Biochemist: The target is a lipid/polyisoprenoid-binding YceI-like domain-containing protein from the Chryseobacterium group, with this sequence: MKYLLILFLGISTGLFGQVQNSFPYKNADLSKIIHNQDTFYIGQIDGDKAYKIKFESVVKNPLAPEKYIIIGVTDVEGIITNFKGEIIFKEKFAVKNNPDTVLLFGDFNFSEVSSRHNTDFFKGKIRVQTGSDISKSDGLSNVTFKGELKRAEDKTHQIWFGNFYHNDIDKVIFR

The starting design is a 64-residue minibinder: MTKEEILKVLADSIENGKDIANFLKFLLKNGKFLSKEQRKKFRKMLKKTQKSVKKLEKEYERLK

The predicted pose of the binder on its target:
């Protein structure tokens, strides 16, 4: 077996090596990476309350190749909530000391799909660390999301979620 | 990349590593559902994560 692994980016050197002017990989399809093998990302609200989030559908927008249409669910203590939204990739960097590794950065903006009054909104930044041959990835990339969860008149909550436990973080080098 | 862009990526990576470390600490605190093997693995990952964050912080200070 396998990749139970690895949660951390082993970042030690080599961050000078941006290889190209950065538009997100417009010809690459990140859907499989984001879909995370149809498994949950694990996360925290305010660094304190755990929750899970799963993307049930991730579709690259053919008219805007940096955008991905998202449908998914959250699971908070067994309460399942549907959401929809988008991810928009903006930047790409190659890791200088590990040319098979790239970093992709973007924004996410999700909203709860509900007929209830208190719709939750999730927004923030996505970070993808993956191999340079994105087409060969099967969801073993490190994907993390960090941002805010906002409800109606309620205070804003800090959220974080990721799948870093699928990846070998010792293999990532920045320098 | 400009110096400012490099520093921004370093800061982002440091923050990402700290977030991972905080989540690993959280998992270890809730160890009731972790096996002995999982707990050992997560402790190891936490140590490696903290080391990597320190290295990134040193690189950031070197470049700033």

Where does it sit?

Structural biologist: Its first helix lies across the target's strands, meeting aromatic F93, F105 and W160 and positively charged R127 and K146, with the target's helical F164 nearby. Both binder helices also touch the target's greasy N-terminal stretch. All structures and binding outcomes here are computed predictions, not laboratory measurements.

Biochemist: Each mutant builds on the running best, and its mutations carry forward only if it takes that place. Does V to M at position 9, with I to A at position 20, loosen the binder's hold?

Structural biologist: Yes, the predicted hold is far weaker. In the first helix, V9 rests against the target's L15 and F93, and I20 against its L7, F8 and F164. The mutant cannot be placed reliably. Alanine may leave a hydrophobic gap, though either mutation could be responsible.

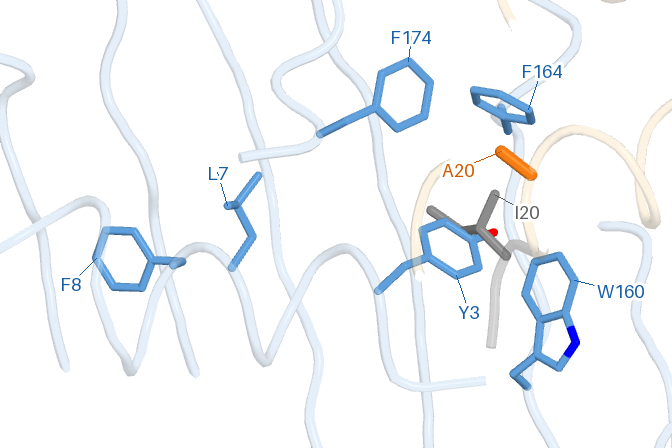
I to A at position 20, with the old side chain gray, the new one orange, and target residues including L7, F8 and F164 blue. In every panel, a dashed line is a polar contact in that particular model; the text follows the consensus of the predictions, so the two can differ.

Biochemist: Does D to I at position 12, with M to F at position 45, reduce binding?

Structural biologist: Yes, it reduces predicted binding. D12 touches the target's F105 and forms a salt bridge with its R127, while M45, in the second helix, meets the target's L5. Isoleucine cannot pair with arginine, a plausible cost, but the new pose is too uncertain to interpret.

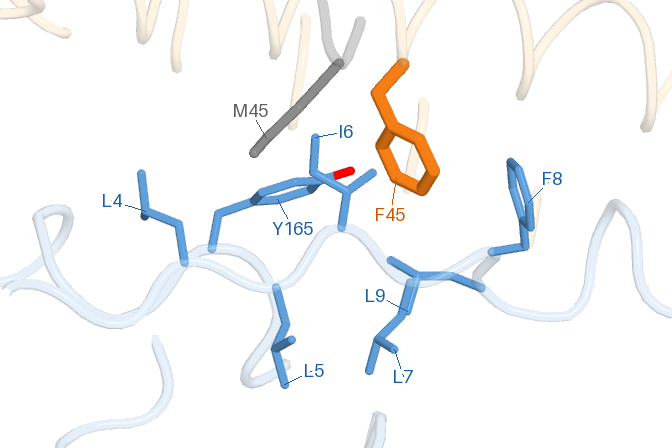
M to F at position 45, with target residues including L5, F8 and Y165.

Biochemist: What are E to Y at position 15 and D to Y at position 19 likely to do?

Structural biologist: Likely diminish binding greatly. Both acids form salt bridges with the target's K146, and D19 also lies against its W160. No dependable pose emerges with the tyrosines, perhaps because neutral rings cannot balance that lysine's charge.

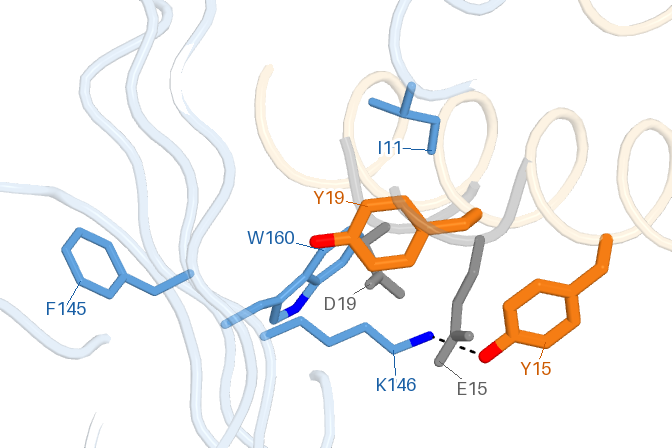
E to Y at position 15 and D to Y at position 19, with the target's K146 and W160.

Biochemist: Would I to N at position 6, with F to W at position 26, leave binding unaffected?

Structural biologist: No, predicted binding rises, and this becomes the running best. I6 leans on the target's F16, whereas N6 only grazes that region. W26 keeps the phenylalanine's contacts with the target's Q44 and A50, and trades D48 for F174. The broader ring may cover this surface better, though the mutations are not tested separately.

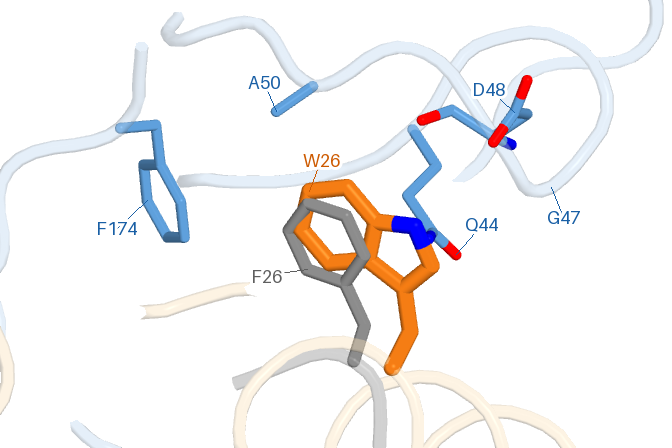
F to W at position 26, with the target's Q44, D48, A50 and F174.

Biochemist: Might S to D at position 13, with T to I at position 49, bind more poorly?

Structural biologist: Yes, poorer binding is expected. Position 13 swaps a hydrogen bond to the target's R127 for a salt bridge. T49 skims the target's F8 and I11, but I49 finds no lasting partner. The pose shifts and the binder's L56 leaves I11, so an added charge pair need not mean a net gain.

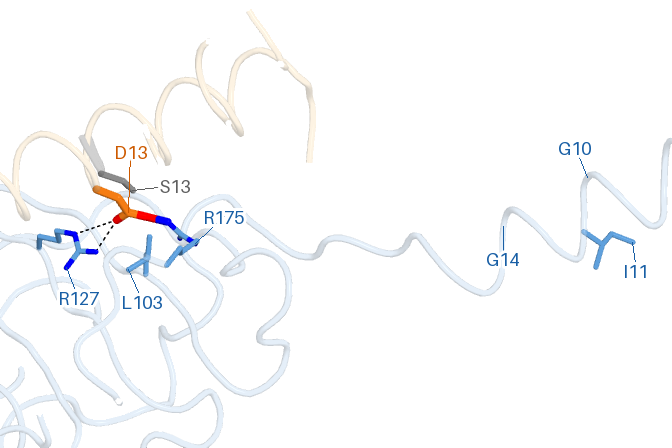
S to D at position 13, with the target's L103, R127 and R175.

Biochemist: Does N to S at position 16, with S to F at position 52, weaken the hold?

Structural biologist: Yes, the modelled hold is much weaker. N16 lies along the target's R127 and hydrogen-bonds to its T144; serine only brushes R127, seemingly too short for that bond. S52 meets the target's F8 and I11, while the bulkier F52 keeps just F8.

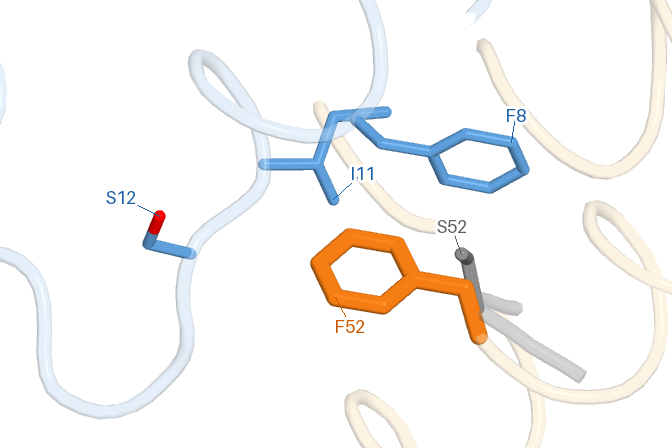
S to F at position 52, with the target's F8, I11 and S12.

Biochemist: Does N to D at position 6, with F to D at position 23, reduce binding?

Structural biologist: Yes, predicted binding falls steeply, and no trustworthy pose remains. N6 makes only glancing contacts, but F23 nestles among the target's I42, G43, Q44, W160, F164 and F174. Putting a charge into that largely nonpolar patch is probably the greater cost.

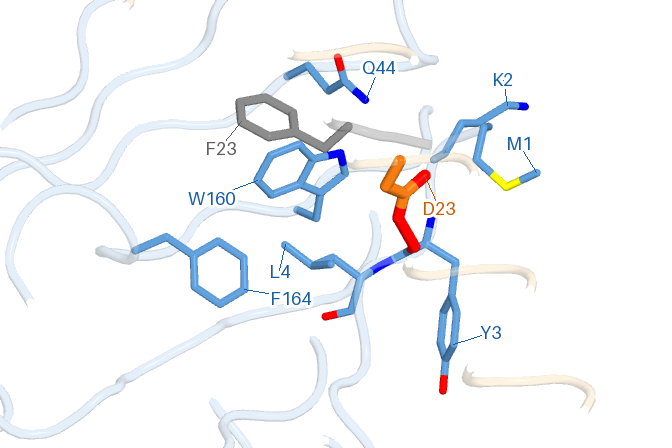
F to D at position 23, with the target's Q44, W160 and F164.

Biochemist: What are M to T at position 1 and K to H at position 41 likely to do?

Structural biologist: Likely diminish binding. M1, at the binder's tip, touches the target's G17, Q18 and F93, while threonine has no stable contact. H41 replaces lysine's salt bridge to the target's D168 with a hydrogen bond. The binder also shifts, parting its F23 from the target's F164 and its L56 from I11.

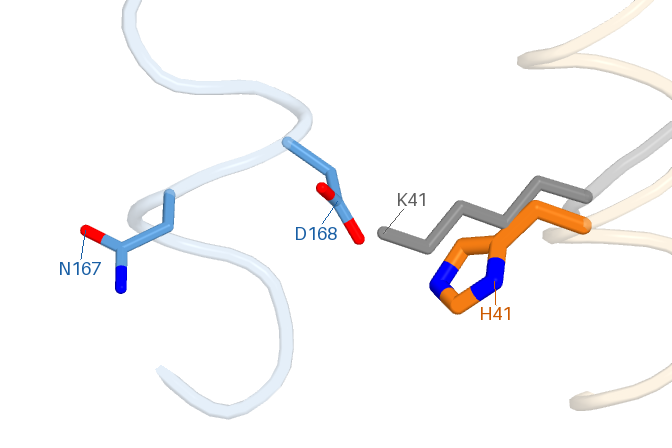
K to H at position 41, with the target's N167 and D168.

Biochemist: Is it true that S to K at position 52, with L to D at position 63, leaves binding unaffected?

Structural biologist: No, computed binding rises, making this the running best. The pose shifts, and position 52 leaves the target's F8 and I11 for its D170 and I173. A long, positive side chain plausibly suits that acidic and greasy pair. Position 63 has no persistent contact before or after. Elsewhere, the binder's K8 takes over from its M1 against the target's F93.

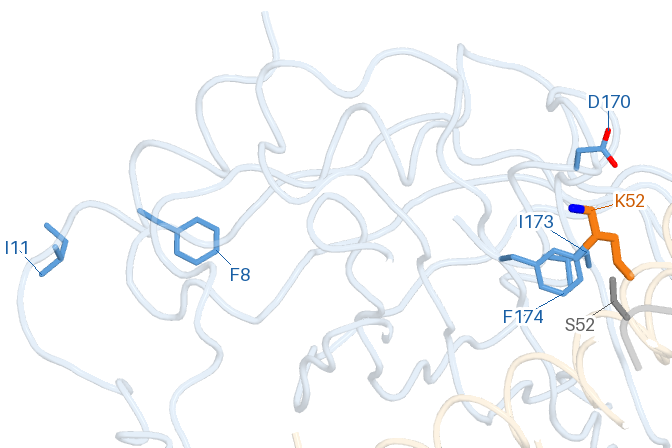
S to K at position 52, with the target's F8, I11, D170 and I173.

Biochemist: Might D to P at position 19, with F to V at position 23, bind more poorly?

Structural biologist: Yes, poorer binding is expected. P19 still touches the target's W160 but loses the salt bridge to its K146, and V23 no longer reaches its I42. The pose moves, drawing the binder's W26 off the target's Q44 and D48. Proline may also distort the first helix.

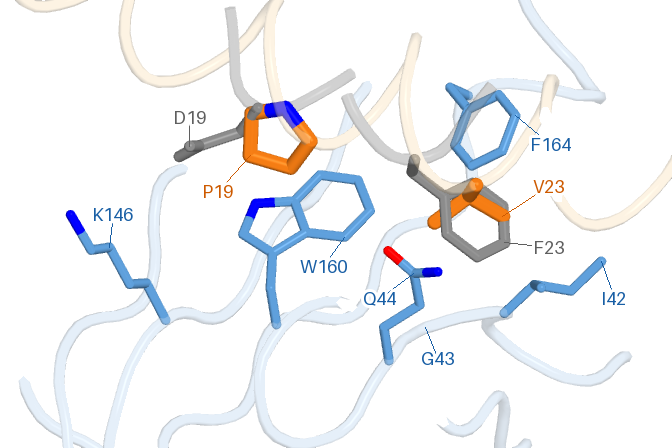
D to P at position 19 and F to V at position 23, with the target's I42, K146, W160 and F164.

Biochemist: Does D to S at position 12, with N to Q at position 16, loosen the hold?

Structural biologist: Yes, the predicted hold is reduced. S12 stays against the target's F105, but the salt bridge to its R127 becomes a hydrogen bond. In a shifted pose, Q16 keeps the hydrogen bond to the target's T144 and adds bonds to its R127 and N142. These may not repay the lost charge pair.

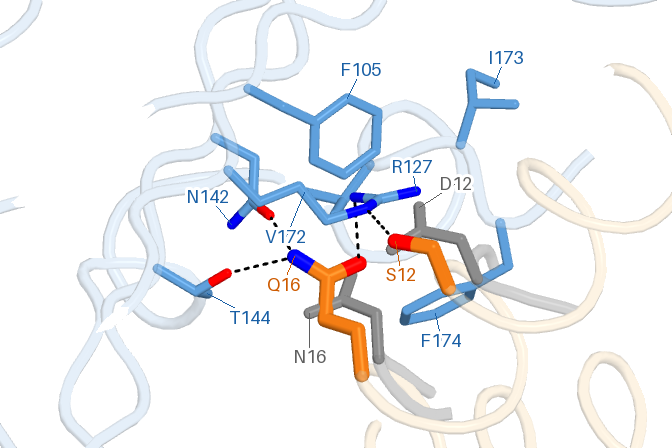
D to S at position 12 and N to Q at position 16, with the target's F105, R127, N142 and T144.

Biochemist: Does K to F at position 8, with S to A at position 13, reduce binding?

Structural biologist: No, it increases predicted binding, and both mutations join the running best. The pose adjusts, and where lysine meets the target's F93, phenylalanine reaches its F105 as well. S13 hardly contacts the target's R127, whereas A13 settles against its F174. Both changes offer nonpolar surface to aromatic rings, which may explain the gain.

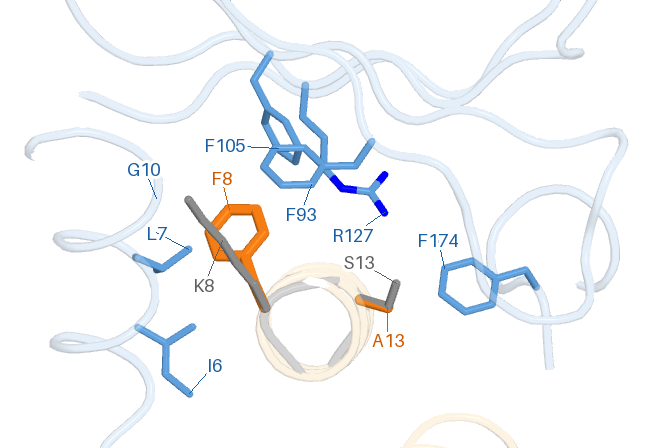
K to F at position 8 and S to A at position 13, with the old binder laid onto the new pose beside the target's F93, F105 and F174.

Biochemist: What are W to F at position 26 and M to K at position 45 likely to do?

Structural biologist: Likely diminish binding sharply. W26 now donates a hydrogen bond to the backbone of the target's D48; phenylalanine stays in that area but has no donor. M45 presses against the target's F164 and I169, whereas K45 merely skims its N167 and I169. That greasy patch probably suits a charge poorly.

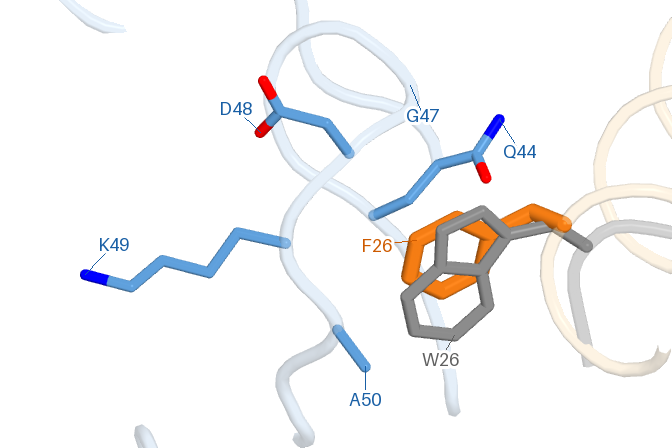
W to F at position 26, with the target's Q44, G47, D48, K49 and A50.

Biochemist: Would W to N at position 26, with M to F at position 45, leave binding unaffected?

Structural biologist: No, predicted binding drops a long way. N26 hydrogen-bonds to the backbone of the target's G47 but gives up the ring's contacts with Q44, D48 and A50. F45 keeps the target's F164 and I169 and adds V172, so the missing tryptophan seems the likelier cause. However, the binder's N16 and K48 also lose their bonds to the target's T144 and D170.

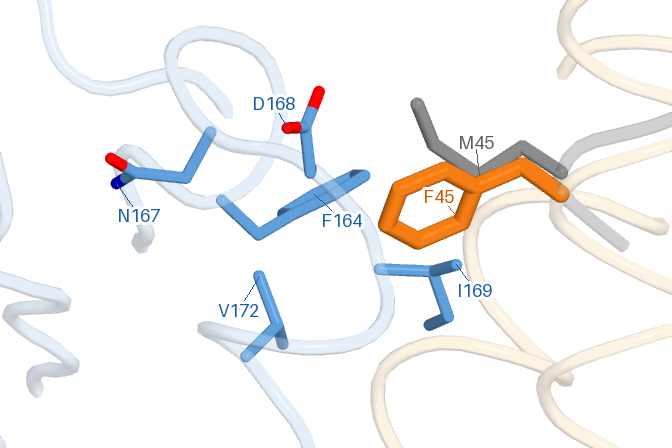
M to F at position 45, with the target's F164, I169 and V172.

Biochemist: Might N to E at position 6, with D to A at position 19, bind more poorly?

Structural biologist: Yes, weaker binding is expected. Position 6 turns a simple contact with the target's K96 into a salt bridge, while A19 keeps the target's W160 but loses the bridge to K146. The binder's K52 also separates from the target's D170. The losses appear to outweigh the gain.

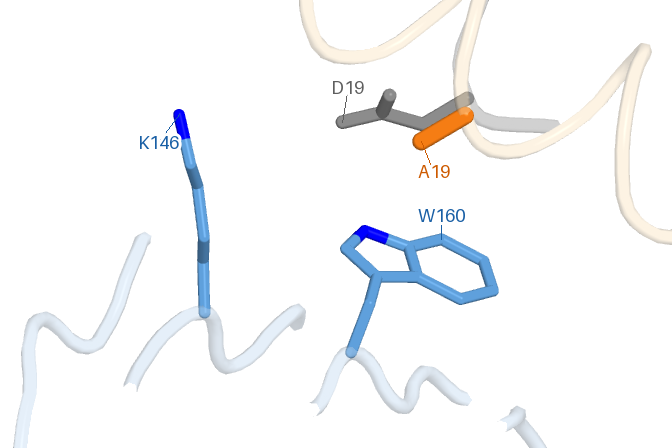
D to A at position 19, with the target's K146 and W160.

Biochemist: Does A to L at position 11, with L to W at position 24, weaken the hold?

Structural biologist: Yes, the computed hold is far weaker. The local contacts do not explain it: position 11 stays off the target, and position 24 meets the target's F164 either way. Extra bulk may disturb the wider fit, since the binder's A13, N16 and M45 lose their respective links to the target's F174, T144 and F164.

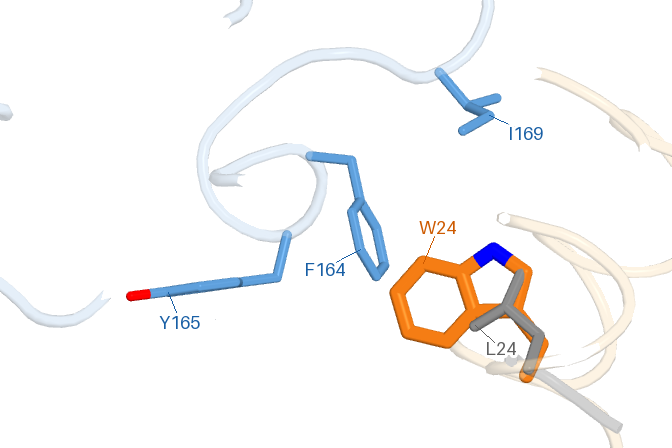
L to W at position 24, with the target's F164, Y165 and I169.

Biochemist: Does G to A at position 17, with D to L at position 19, reduce binding?

Structural biologist: Yes, it greatly reduces predicted binding. A17 sits against the target's I173, which glycine only grazes. L19 touches the target's K146 and W160 but cannot form aspartate's salt bridge, a likely penalty. The binder's A13, I20 and F23 also lose contact with the target's F174, W160 and G43, respectively.

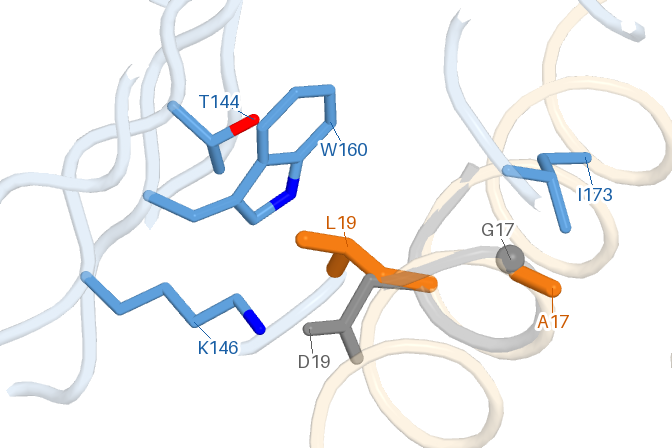
G to A at position 17 and D to L at position 19, with the target's K146, W160 and I173.

Biochemist: What are M to H at position 1 and E to Q at position 59 likely to do?

Structural biologist: Likely diminish binding severely. M1 touches the target's A94 and K96, while histidine keeps only A94. In the second helix, E59 forms a salt bridge with the target's R175, but neutral Q59 has no steady partner. Losing that tether may be why the pose shifts and the binder's M45 and K48 leave the target's I169.

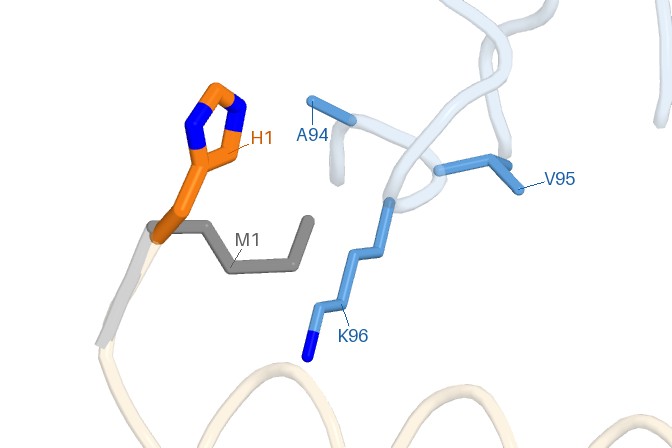
M to H at position 1, with the target's A94, V95 and K96.

Biochemist: Is it true that V to I at position 9, with F to N at position 23, leaves binding unaffected?

Structural biologist: No, a large drop is predicted. I9 retains valine's contacts with the target's F93 and L103 but loses F174. N23 hydrogen-bonds to the target's Q44 and still meets W160 and F164, yet leaves I42 and G43. A small amide probably cannot fill the ring's place.

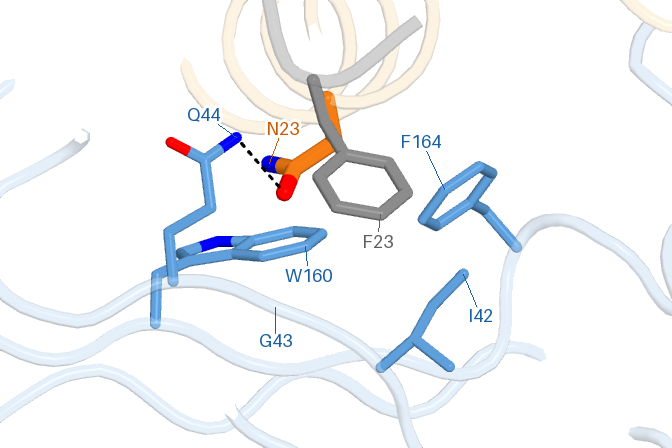
F to N at position 23, with the target's I42, G43, Q44, W160 and F164.

Biochemist: Which design is best overall?

Structural biologist: The one carrying N6, F8, A13, W26, K52 and D63. It is predicted to bind far better than the start, with a confidently modelled interface. Its sequence is: MTKEENLFVLADAIENGKDIANFLKWLLKNGKFLSKEQRKKFRKMLKKTQKKVKKLEKEYERDK

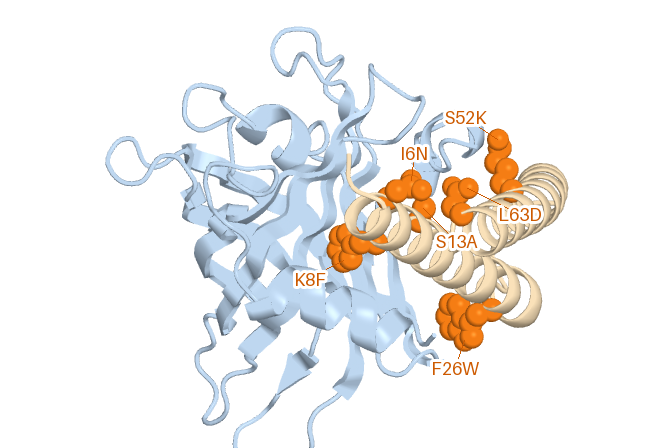
The whole final complex, with the target pale blue, the binder pale orange, and side chains that differ from the start as orange spheres.

Biochemist: What does this target want from a binder?

Structural biologist: The mutations come in pairs, so individual preferences are inferences. On the first helix, the predictions favor aromatic rings: phenylalanine at 8 for the target's F93 and F105, phenylalanine at 23 for its I42, W160 and F164, and tryptophan at 26 for its Q44, A50 and D48 backbone. Compact nonpolar residues at 9 and 13 meet its F174, and aliphatic ones at 20 and 24 cover its F164. Alongside these, they favor an acid at 12 for the target's R127, acids at 15 and 19 for its K146, and asparagine at 16 for its T144.

On the second helix, they favor methionine at 45 against the target's F164 and I169, lysines at 48 and 52 near its D168 and D170, and glutamate at 59 for its R175. They disfavor removing those binder acids, shrinking the rings at 23 or 26, adding bulk at 11 and 24 together, and gaining a new polar contact at the expense of established ones.